The surface to be gripped here sets two chemical demands at once. It is mostly helical, with acidic residues D11, D12, E20 and E25 standing close to greasy ones such as L7, F13, I18 and M39, and a loop around G16 exposes its backbone. A binder must answer negative charge without wasting the grease beside it. The target is an isochorismatase from Kurthia, possibly one domain of it, and the binder is an antibody Fv made of VH and VL. Every structure and every outcome below is computed, none measured. Residues are numbered straight along each chain, not by an antibody scheme.

Target sequence: MTKEQFLAVMDDFVDGAIGEVALDESLQYVGVDSMRMMMAVEAFRASGSDVTFVELVRNPTLAAWMERIVK

Starting design, VH and VL: VH: QVQLVQSGAEVKKPGASVKLSCKASGFTISSKQISWVRQAPGQGLEWMGEIIPKFDTTNYAQKFQGRVTITADTSTSTAYMELSSLRSEDTAVYYCARLRSGGPPKGRTSPEEYSASWGQGTLVTVSS VL: DIQMTQSPSSLSASVGDKVTITCHASQGSRYKLAWYQQKPGKAPKPLIYAADKLQSGVPSRFSGGGSGADYTLTISSLQPEDFATYYCQQKYGPTYTFGQGTKVEIK

The two are predicted to dock like this:
Amino acid sequence: MTKEQFLAVMDDFVDGAIGEVALDESLQYVGVDSMRMMMAVEAFRASGSDVTFVELVRNPTLAAWMERIVK
Amino acid sequence: QVQLVQSGAEVKKPGASVKLSCKASGFTISSKQISWVRQAPGQGLEWMGEIIPKFDTTNYAQKFQGRVTITADTSTSTAYMELSSLRSEDTAVYYCARLRSGGPPKGRTSPEEYSASWGQGTLVTVSS
Amino acid sequence: DIQMTQSPSSLSASVGDKVTITCHASQGSRYKLAWYQQKPGKAPKPLIYAADKLQSGVPSRFSGGGSGADYTLTISSLQPEDFATYYCQQKYGPTYTFGQGTKVEIK
Repeated sequence: MTKEQFLAVMDDFVDGAIGEVALDESLQYVGVDSMRMMMAVEAFRASGSDVTFVELVRNPTLAAWMERIVK
Repeated sequence: QVQLVQSGAEVKKPGASVKLSCKASGFTISSKQISWVRQAPGQGLEWMGEIIPKFDTTNYAQKFQGRVTITADTSTSTAYMELSSLRSEDTAVYYCARLRSGGPPKGRTSPEEYSASWGQGTLVTVSS
Repeated sequence: DIQMTQSPSSLSASVGDKVTITCHASQGSRYKLAWYQQKPGKAPKPLIYAADKLQSGVPSRFSGGGSGADYTLTISSLQPEDFATYYCQQKYGPTYTFGQGTKVEIK
């Protein structure tokens, strides 16, 4: 998954705009609760990622998710 | 106050390029997203693309892919849009904008400070 | 490609009328939808964000609604200053899309 594809998915799930999210802040602070995390996993997997929900919940930051998902 | 101030009107011949600027004041563009939207005379609004300076990424509308380049200079808080191979149908007012479609993050900013912001517009006239 | 279709494309109304404008998205949506008012020679003015949230300073006669692919803008009692063109705008994936506009004219 490219960086552009990842950011497009994330922009659908955060409150506000993805370009305004700090890399190391908790995504829960920007509205990404457990429901949105599950929906995001589905979107990432539909785009060919093998990421799991457990991996995303462990480190719920934009930096951690980008490192795991963006090739 | 958050403001977007655009460069002045341009007159171009077909086949030329134009590069417009959009200076932000009251905020740092390095943490924002900036879009370009155009409007031909008597026509509707048309989104051209955006830049996300934090990630050094751009998204372009398919119609403009290959002709539009959007860039940012974070040191001057200025976004740019360059449109190449101009035609008469590119005659329009070009806006830079900070578009808002979703709500602000809870507890981060007031709804007023999260409002959409539009520049004053720049008329580009393409004529032979 | 995402298309946004507004209905009607134009309408004539009298002061005091209730006006409803609809916006249909070919693919929608997680409530990332906005409405704008534009008068000739001016930049668009934000009215509604997040489908149903009123921008600060916008009169309460304006309201937004809808979900999924279908959204509405309602003006409960039209005022002289409300004669303008109205646009919906969606953010879906990497793309912002505007509707073609609805012109509201005096009858």

What happens in trial 1, when VH takes F55G and T58E in CDR-H2 and R108M in CDR-H3, while VL takes R30S in CDR-L1? The modelled interaction gets much weaker, and the start remains the incumbent. F55 packs against the target's L7, L23, L62 and M66, and R108 forms a salt bridge with its E25; T58 and R30 only graze the surface. The variant yields no trustworthy pose. Glycine has no side chain to replace the phenylalanine's greasy contacts, which probably hurts, but four swaps arrive together and none can be blamed alone.

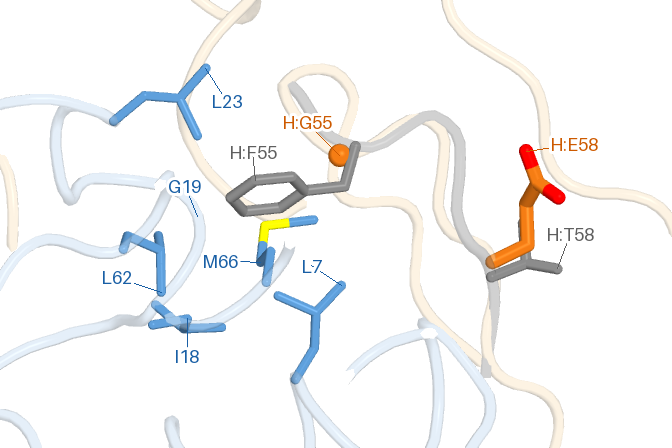
The VH swaps F55G and T58E, with old side chains in gray, new ones in orange and target residues, including L7, I18 and L62, in blue. Throughout, dashed lines are the polar contacts of just the one model drawn; the text counts only contacts that most of the models share.

Can the loops take the changes of trial 2: G107N and Y114H in CDR-H3, K32R in CDR-L1 and Y92W in CDR-L3? This set is predicted to bind more weakly, so the incumbent stays. VL K32 begins with a salt bridge to the target's D11 and side-chain hydrogen bonds to the backbone of D11, V14 and G16, while VH Y114 packs on G16. The new placement is too uncertain to read. Arginine keeps lysine's positive charge, so lost charge is an unlikely cause; the contacts say no more.

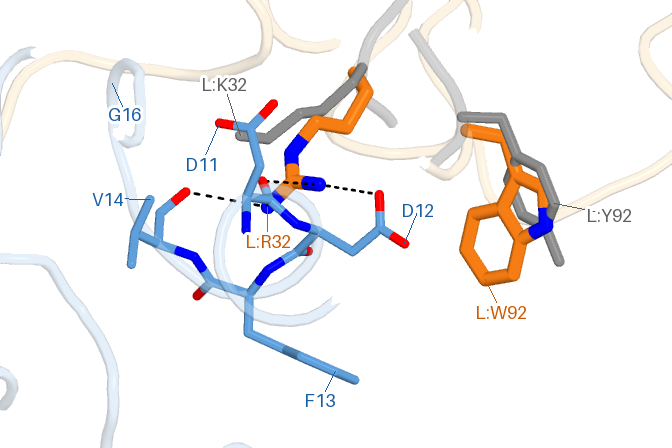
The VL swaps K32R and Y92W beside the target's D11, D12, F13, V14 and G16.

Is any positive-leaning side chain enough at VL position 91, in CDR-L3? Trial 3 tests K91H alone. It comes out behind in the prediction, and the incumbent holds. K91 forms a salt bridge with the target's D11, whereas the histidine version has no reliable pose. Histidine is mostly uncharged at neutral pH, so it likely answers that acid less well.

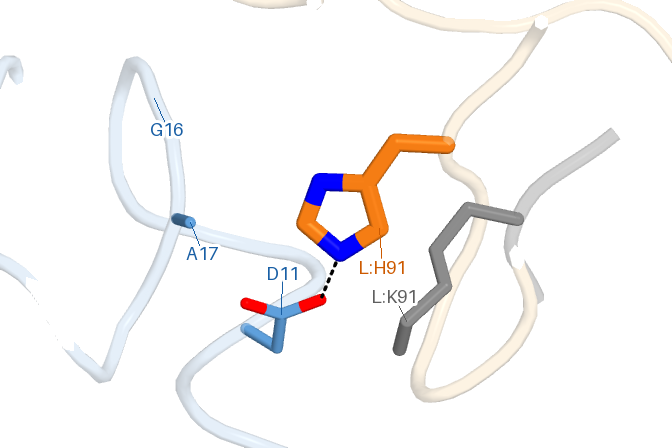
The VL swap K91H near the target's D11, G16 and A17.

What if a charge and a rigid residue both go? Trial 4 pairs VH K32F, in CDR-H1, with VL P94G, in CDR-L3. The pair is computed to be favorable and becomes the new incumbent. K32 had packed on the target's E20, but F32 finds no lasting partner; P94 had packed on A8, which G94 merely grazes. Elsewhere VL Y92 now packs on D12, while VH R108 loses its packing on Y29 and VH E50 comes near D11, like charge facing like. These contacts don't clearly explain the gain, and neither swap can claim it.

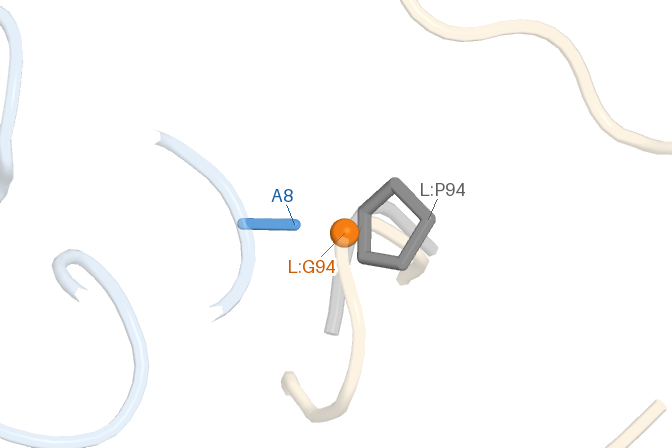
The VL swap P94G beside the target's A8.

Would a large greasy side chain serve better at that VL position? Trial 5 makes the single swap G94F. Predicted affinity is lower, and the incumbent keeps its glycine. F94 does pack on the target's L7 and A8, but VL Y92 lets go of D12, even as VH E50 moves away from D11. Bulk here probably disturbs the neighboring loop more than its new grease repays.

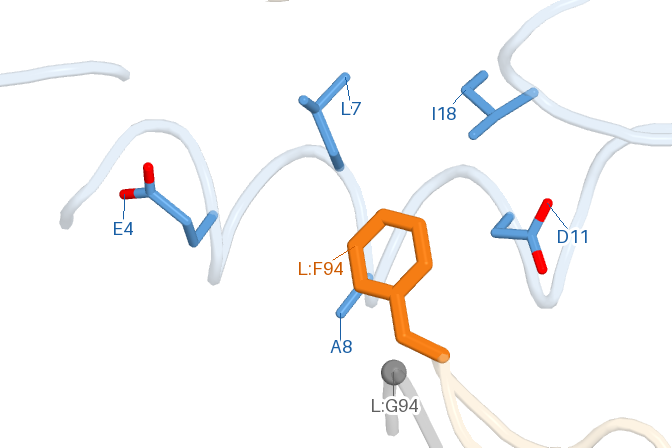
The VL swap G94F among the target's E4, L7, A8, D11 and I18.

How do both chains respond in trial 6 to G103Q and K106P in CDR-H3, with K32R in CDR-L1 and G94R in CDR-L3? The set is predicted to bind far more weakly; the incumbent is unchanged. VH G103 shares a backbone-to-backbone hydrogen bond with the target's G16, and VL K32 reaches the backbone of D11, V14 and G16. K106 and G94 make only glancing contact. No dependable pose emerges. Two glycines gain bulky side chains, which may crowd the interface, though the four effects can't be separated.

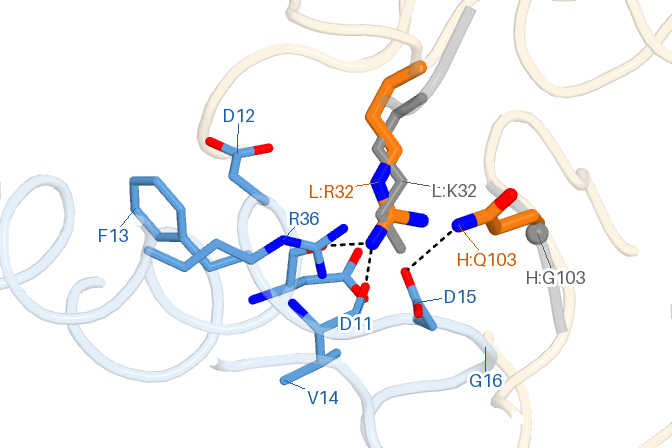
The swaps VL K32R and VH G103Q, with target residues including D11, D12, D15 and G16.

Does VH need its tyrosine at position 114, late in CDR-H3? Trial 7 replaces it with an acid, Y114D. The predicted affinity is about level, so the incumbent stays. Y114 packs on the target's G16 and hydrogen-bonds to the backbone of A17; D114 holds nothing steadily. VL K32 gains packing on D12 as VH K54 loses its packing on G19. The tyrosine's contacts therefore seem dispensable in this setting.

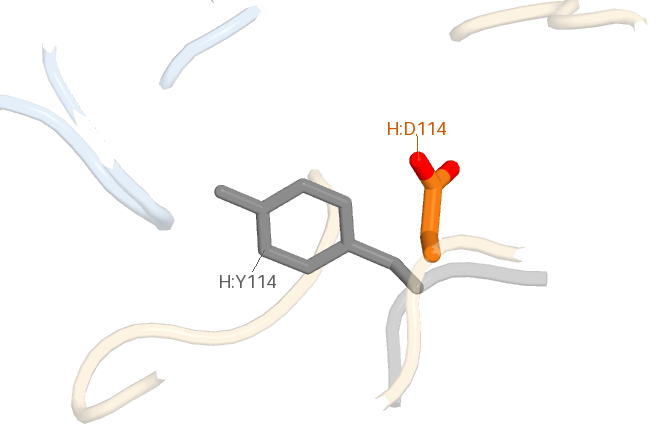
The VH swap Y114D, shown with the old binder laid onto the new pose and no target residue close enough to draw.

Can VH carry larger or less charged side chains across three loops? Trial 8 combines S31Y in CDR-H1, T57Q in CDR-H2, and G103T and R108M in CDR-H3. It is computed to be strongly unfavorable, and the incumbent survives. Beforehand, T57 packs on the target's E4, G103 bonds backbone to backbone with G16, R108 pairs with E25, and S31 skims G19 and E20. Afterward the model offers no pose worth trusting. Methionine can't form R108's salt bridge, but its share of the loss is unknown.

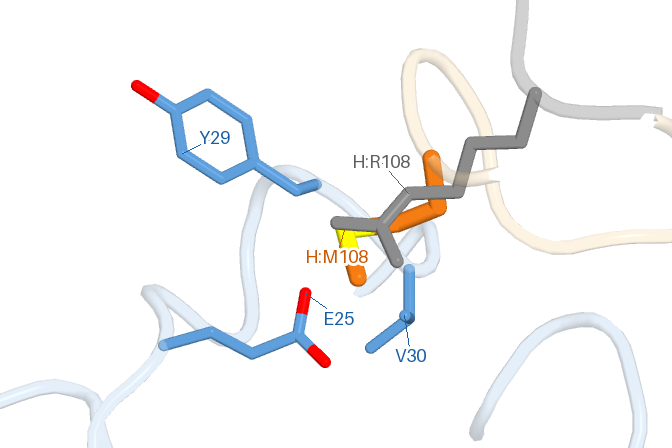
The VH swap R108M, laid onto the earlier design's pose, near the target's E25, Y29 and V30.

How much does the R108 salt bridge matter by itself? Trial 9 makes only VH R108N, in CDR-H3. The prediction shows no real change, and the incumbent remains. The salt bridge to the target's E25 disappears and N108 finds no stable contact, while VL K32 picks up packing on D12. That charge pair, at the edge of the contacts, is probably worth little here.

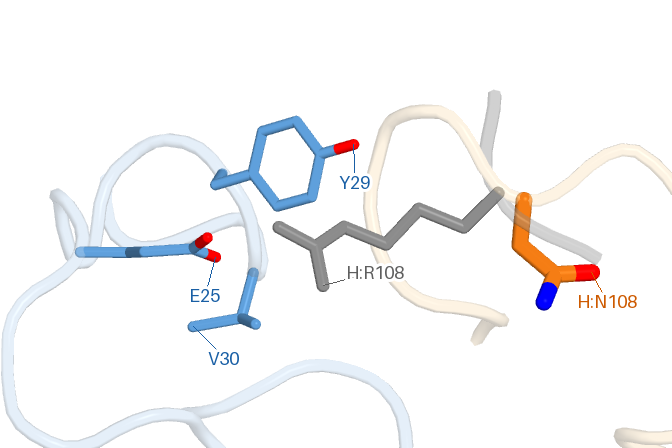
The VH swap R108N near the target's E25, Y29 and V30.

What does a residue contribute when it holds nothing on the target? Trial 10 trims VL R30, in CDR-L1, to alanine: R30A. The modelled interaction gets much stronger, giving a new incumbent. Neither R30 nor A30 has a steady contact, so the gain doesn't come from a direct one. Elsewhere VH F32 now packs on the target's A17 and E20, F55 gains K3 but loses I18, Q33 drops a bond to the backbone of G19, and E50 leaves D11. The swap earns the credit, but the contacts don't settle how.

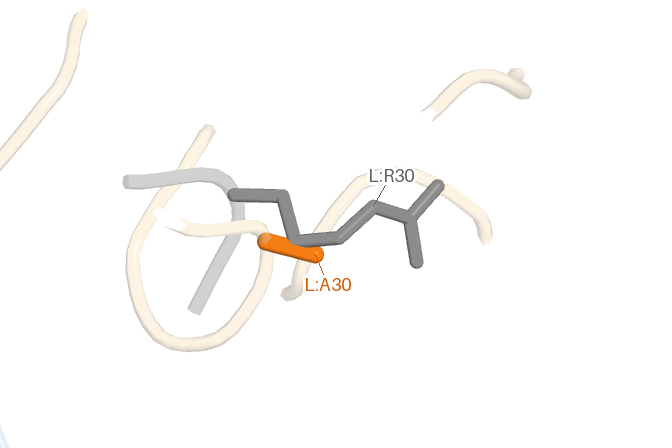
The VL swap R30A, with no target residue close enough to draw.

Can polar side chains stand in for aromatic ones? Trial 11 brings F32R in CDR-H1, F55E in CDR-H2, P104T in CDR-H3 and VL Y31Q in CDR-L1. Together they come out far behind in the prediction, and the incumbent stands. F32 had packed on the target's A17 and E20, F55 on K3 and L7, and VL Y31 on F13, R36 and M39; P104 only skirted D15 and G16. The variant's pose can't be relied on. Three aromatic surfaces vanish at once, a likely but unseparated cause.

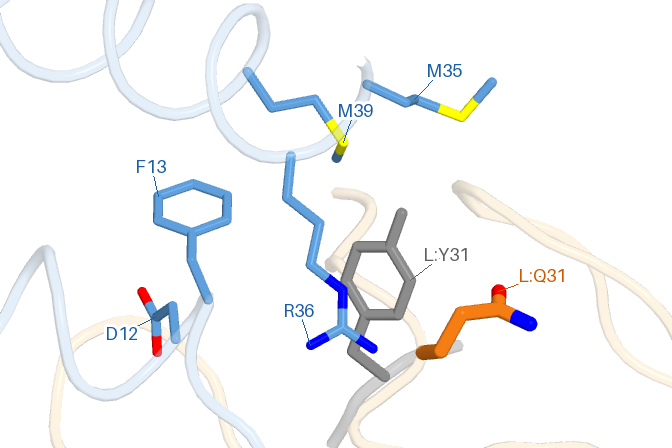
The VL swap Y31Q beside the target's D12, F13, M35, R36 and M39.

Will an added positive charge help against the acidic patch? Trial 12 tries VL G93R, in CDR-L3, alone. It is predicted to bind more weakly, leaving the incumbent in place. R93 keeps the backbone hydrogen bond to the target's D12 and adds a salt bridge to it, plus packing on V9. Yet VL K32 loses its salt bridge to D11, VL Y31 its packing on F13 and VH F32 its packing on A17, although VH Q33 gains bonds to the backbone of I18 and G19. The new charge pair seems not to repay what it displaces.

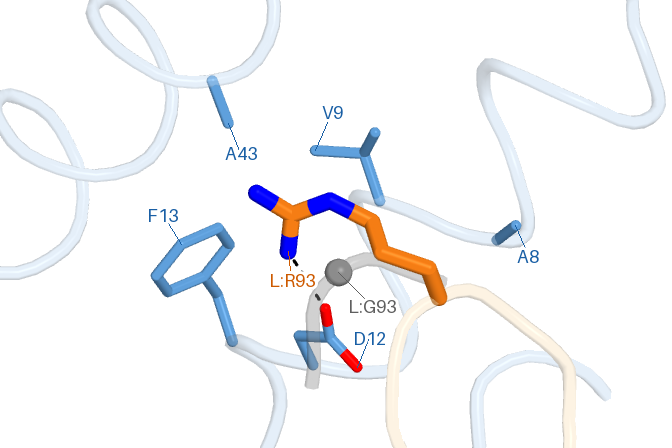
The VL swap G93R among the target's A8, V9, D12, F13 and A43.

Does that arginine fare differently in other company? Trial 13 joins VL G93R to VH F55D in CDR-H2 and R100Y and P104A in CDR-H3. Predicted affinity is much lower, and the incumbent continues. The binder shifts on the target. R93 again pairs with D12, but D55, Y100 and A104 hold nothing steadily: F55's packing on K3 and L7 is gone, as is R100's salt bridge to E20. Tyrosine carries no charge to answer that acid, a probable part of the loss.

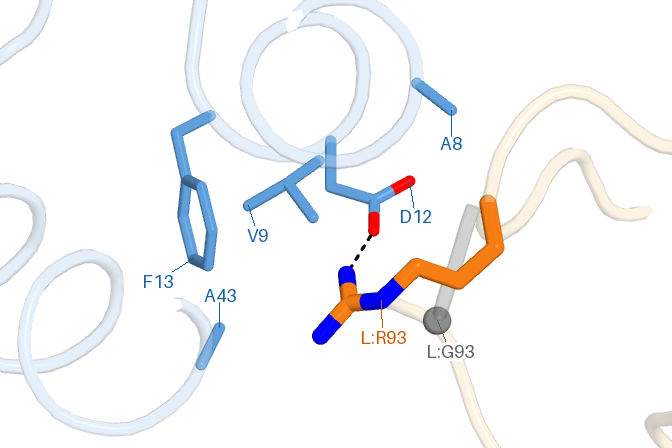
The VL swap G93R, from the set with three VH swaps, near the target's A8, V9, D12 and F13.

What do more tyrosines do in VH? Trial 14 sets S30Y and F32Y in CDR-H1 and I52Y in CDR-H2 alongside Y114N in CDR-H3. The combination comes out ahead in the prediction and becomes the incumbent. Y32 still packs on the target's E20 and now hydrogen-bonds to it; Y52 packs on I18, which I52 only touched; F55 adds I18 and G19. Y30 makes no steady contact, and N114 gives up Y114's contacts with E20. Tyrosine offers both a ring and a polar group, which plausibly suits this mixed patch, though the gain belongs to the set.

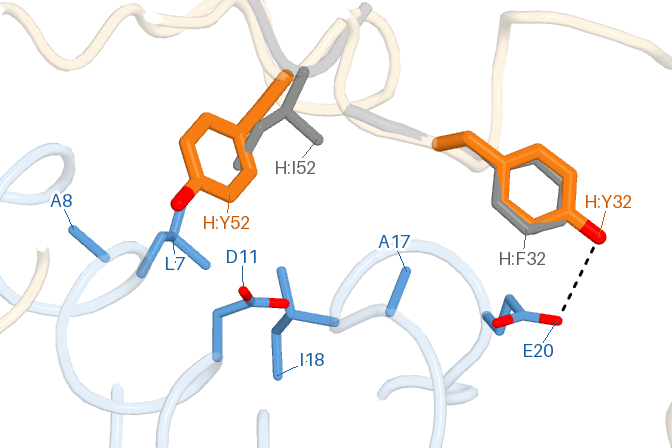
The VH swaps F32Y and I52Y near target residues including L7, D11, A17, I18 and E20.

Can the same VH loops be tuned further? Trial 15 applies S31E in CDR-H1 with Y52I, K54R and T58A in CDR-H2. The result is predicted to bind far more weakly, so the design from trial 14 stays the incumbent. I52 only brushes the target's I18 and G19. R54 keeps a bond to the backbone of G19 but loses the one to V21, and Y32 no longer hydrogen-bonds to E20. E31 lies near that same E20, where like charges probably repel; again, the swaps can't be untangled.

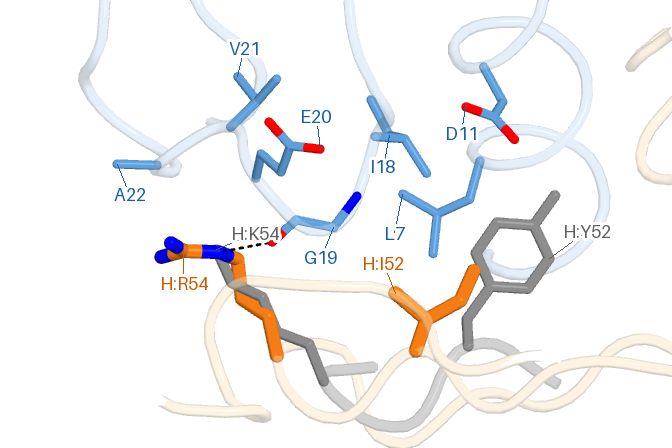
The VH swaps K54R and Y52I around target residues including D11, I18, G19, E20 and V21.

The overall best is thus the trial 14 design, predicted to bind far more tightly than the start.

Final design, VH and VL: VH: QVQLVQSGAEVKKPGASVKLSCKASGFTIYSYQISWVRQAPGQGLEWMGEIYPKFDTTNYAQKFQGRVTITADTSTSTAYMELSSLRSEDTAVYYCARLRSGGPPKGRTSPEENSASWGQGTLVTVSS VL: DIQMTQSPSSLSASVGDKVTITCHASQGSAYKLAWYQQKPGKAPKPLIYAADKLQSGVPSRFSGGGSGADYTLTISSLQPEDFATYYCQQKYGGTYTFGQGTKVEIK

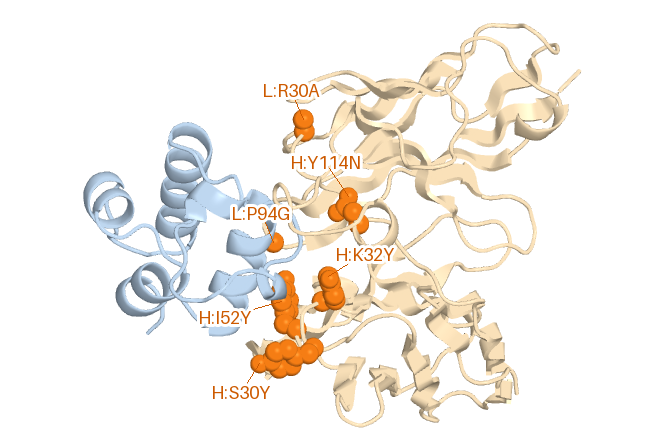
The whole final complex, with the target in pale blue, the binder in pale orange and side chains that differ from the start as orange spheres.

What does this target want from a binder? The predictions favor lysine at VL 91, facing the target's D11 and D12; its histidine swap is the clearest evidence. They also favor keeping lysine at VL 32, which reaches D11 and the nearby loop backbone, although arginine there was tried only in mixed sets. Glycine suits VL 93 and 94: both now offer backbone hydrogen bonds to D12, arginine at 93 fares worse alone, and so does phenylalanine at 94.

In VH, an aromatic residue at 55 covers L7 and I18, and every set that removes it fares far worse. Tyrosines at 32 and 52 suit E20 and I18, arginine at 100 answers E20, and glycine at 103 keeps its backbone bond to G16, but these lessons rest on combined swaps. Positions 108 and 114 look more forgiving, since single swaps there change little. Best avoided are bulk in the tight VL loop, acids near E20, and the assumption that more positive charge always helps: removing VL R30 brings a large predicted gain.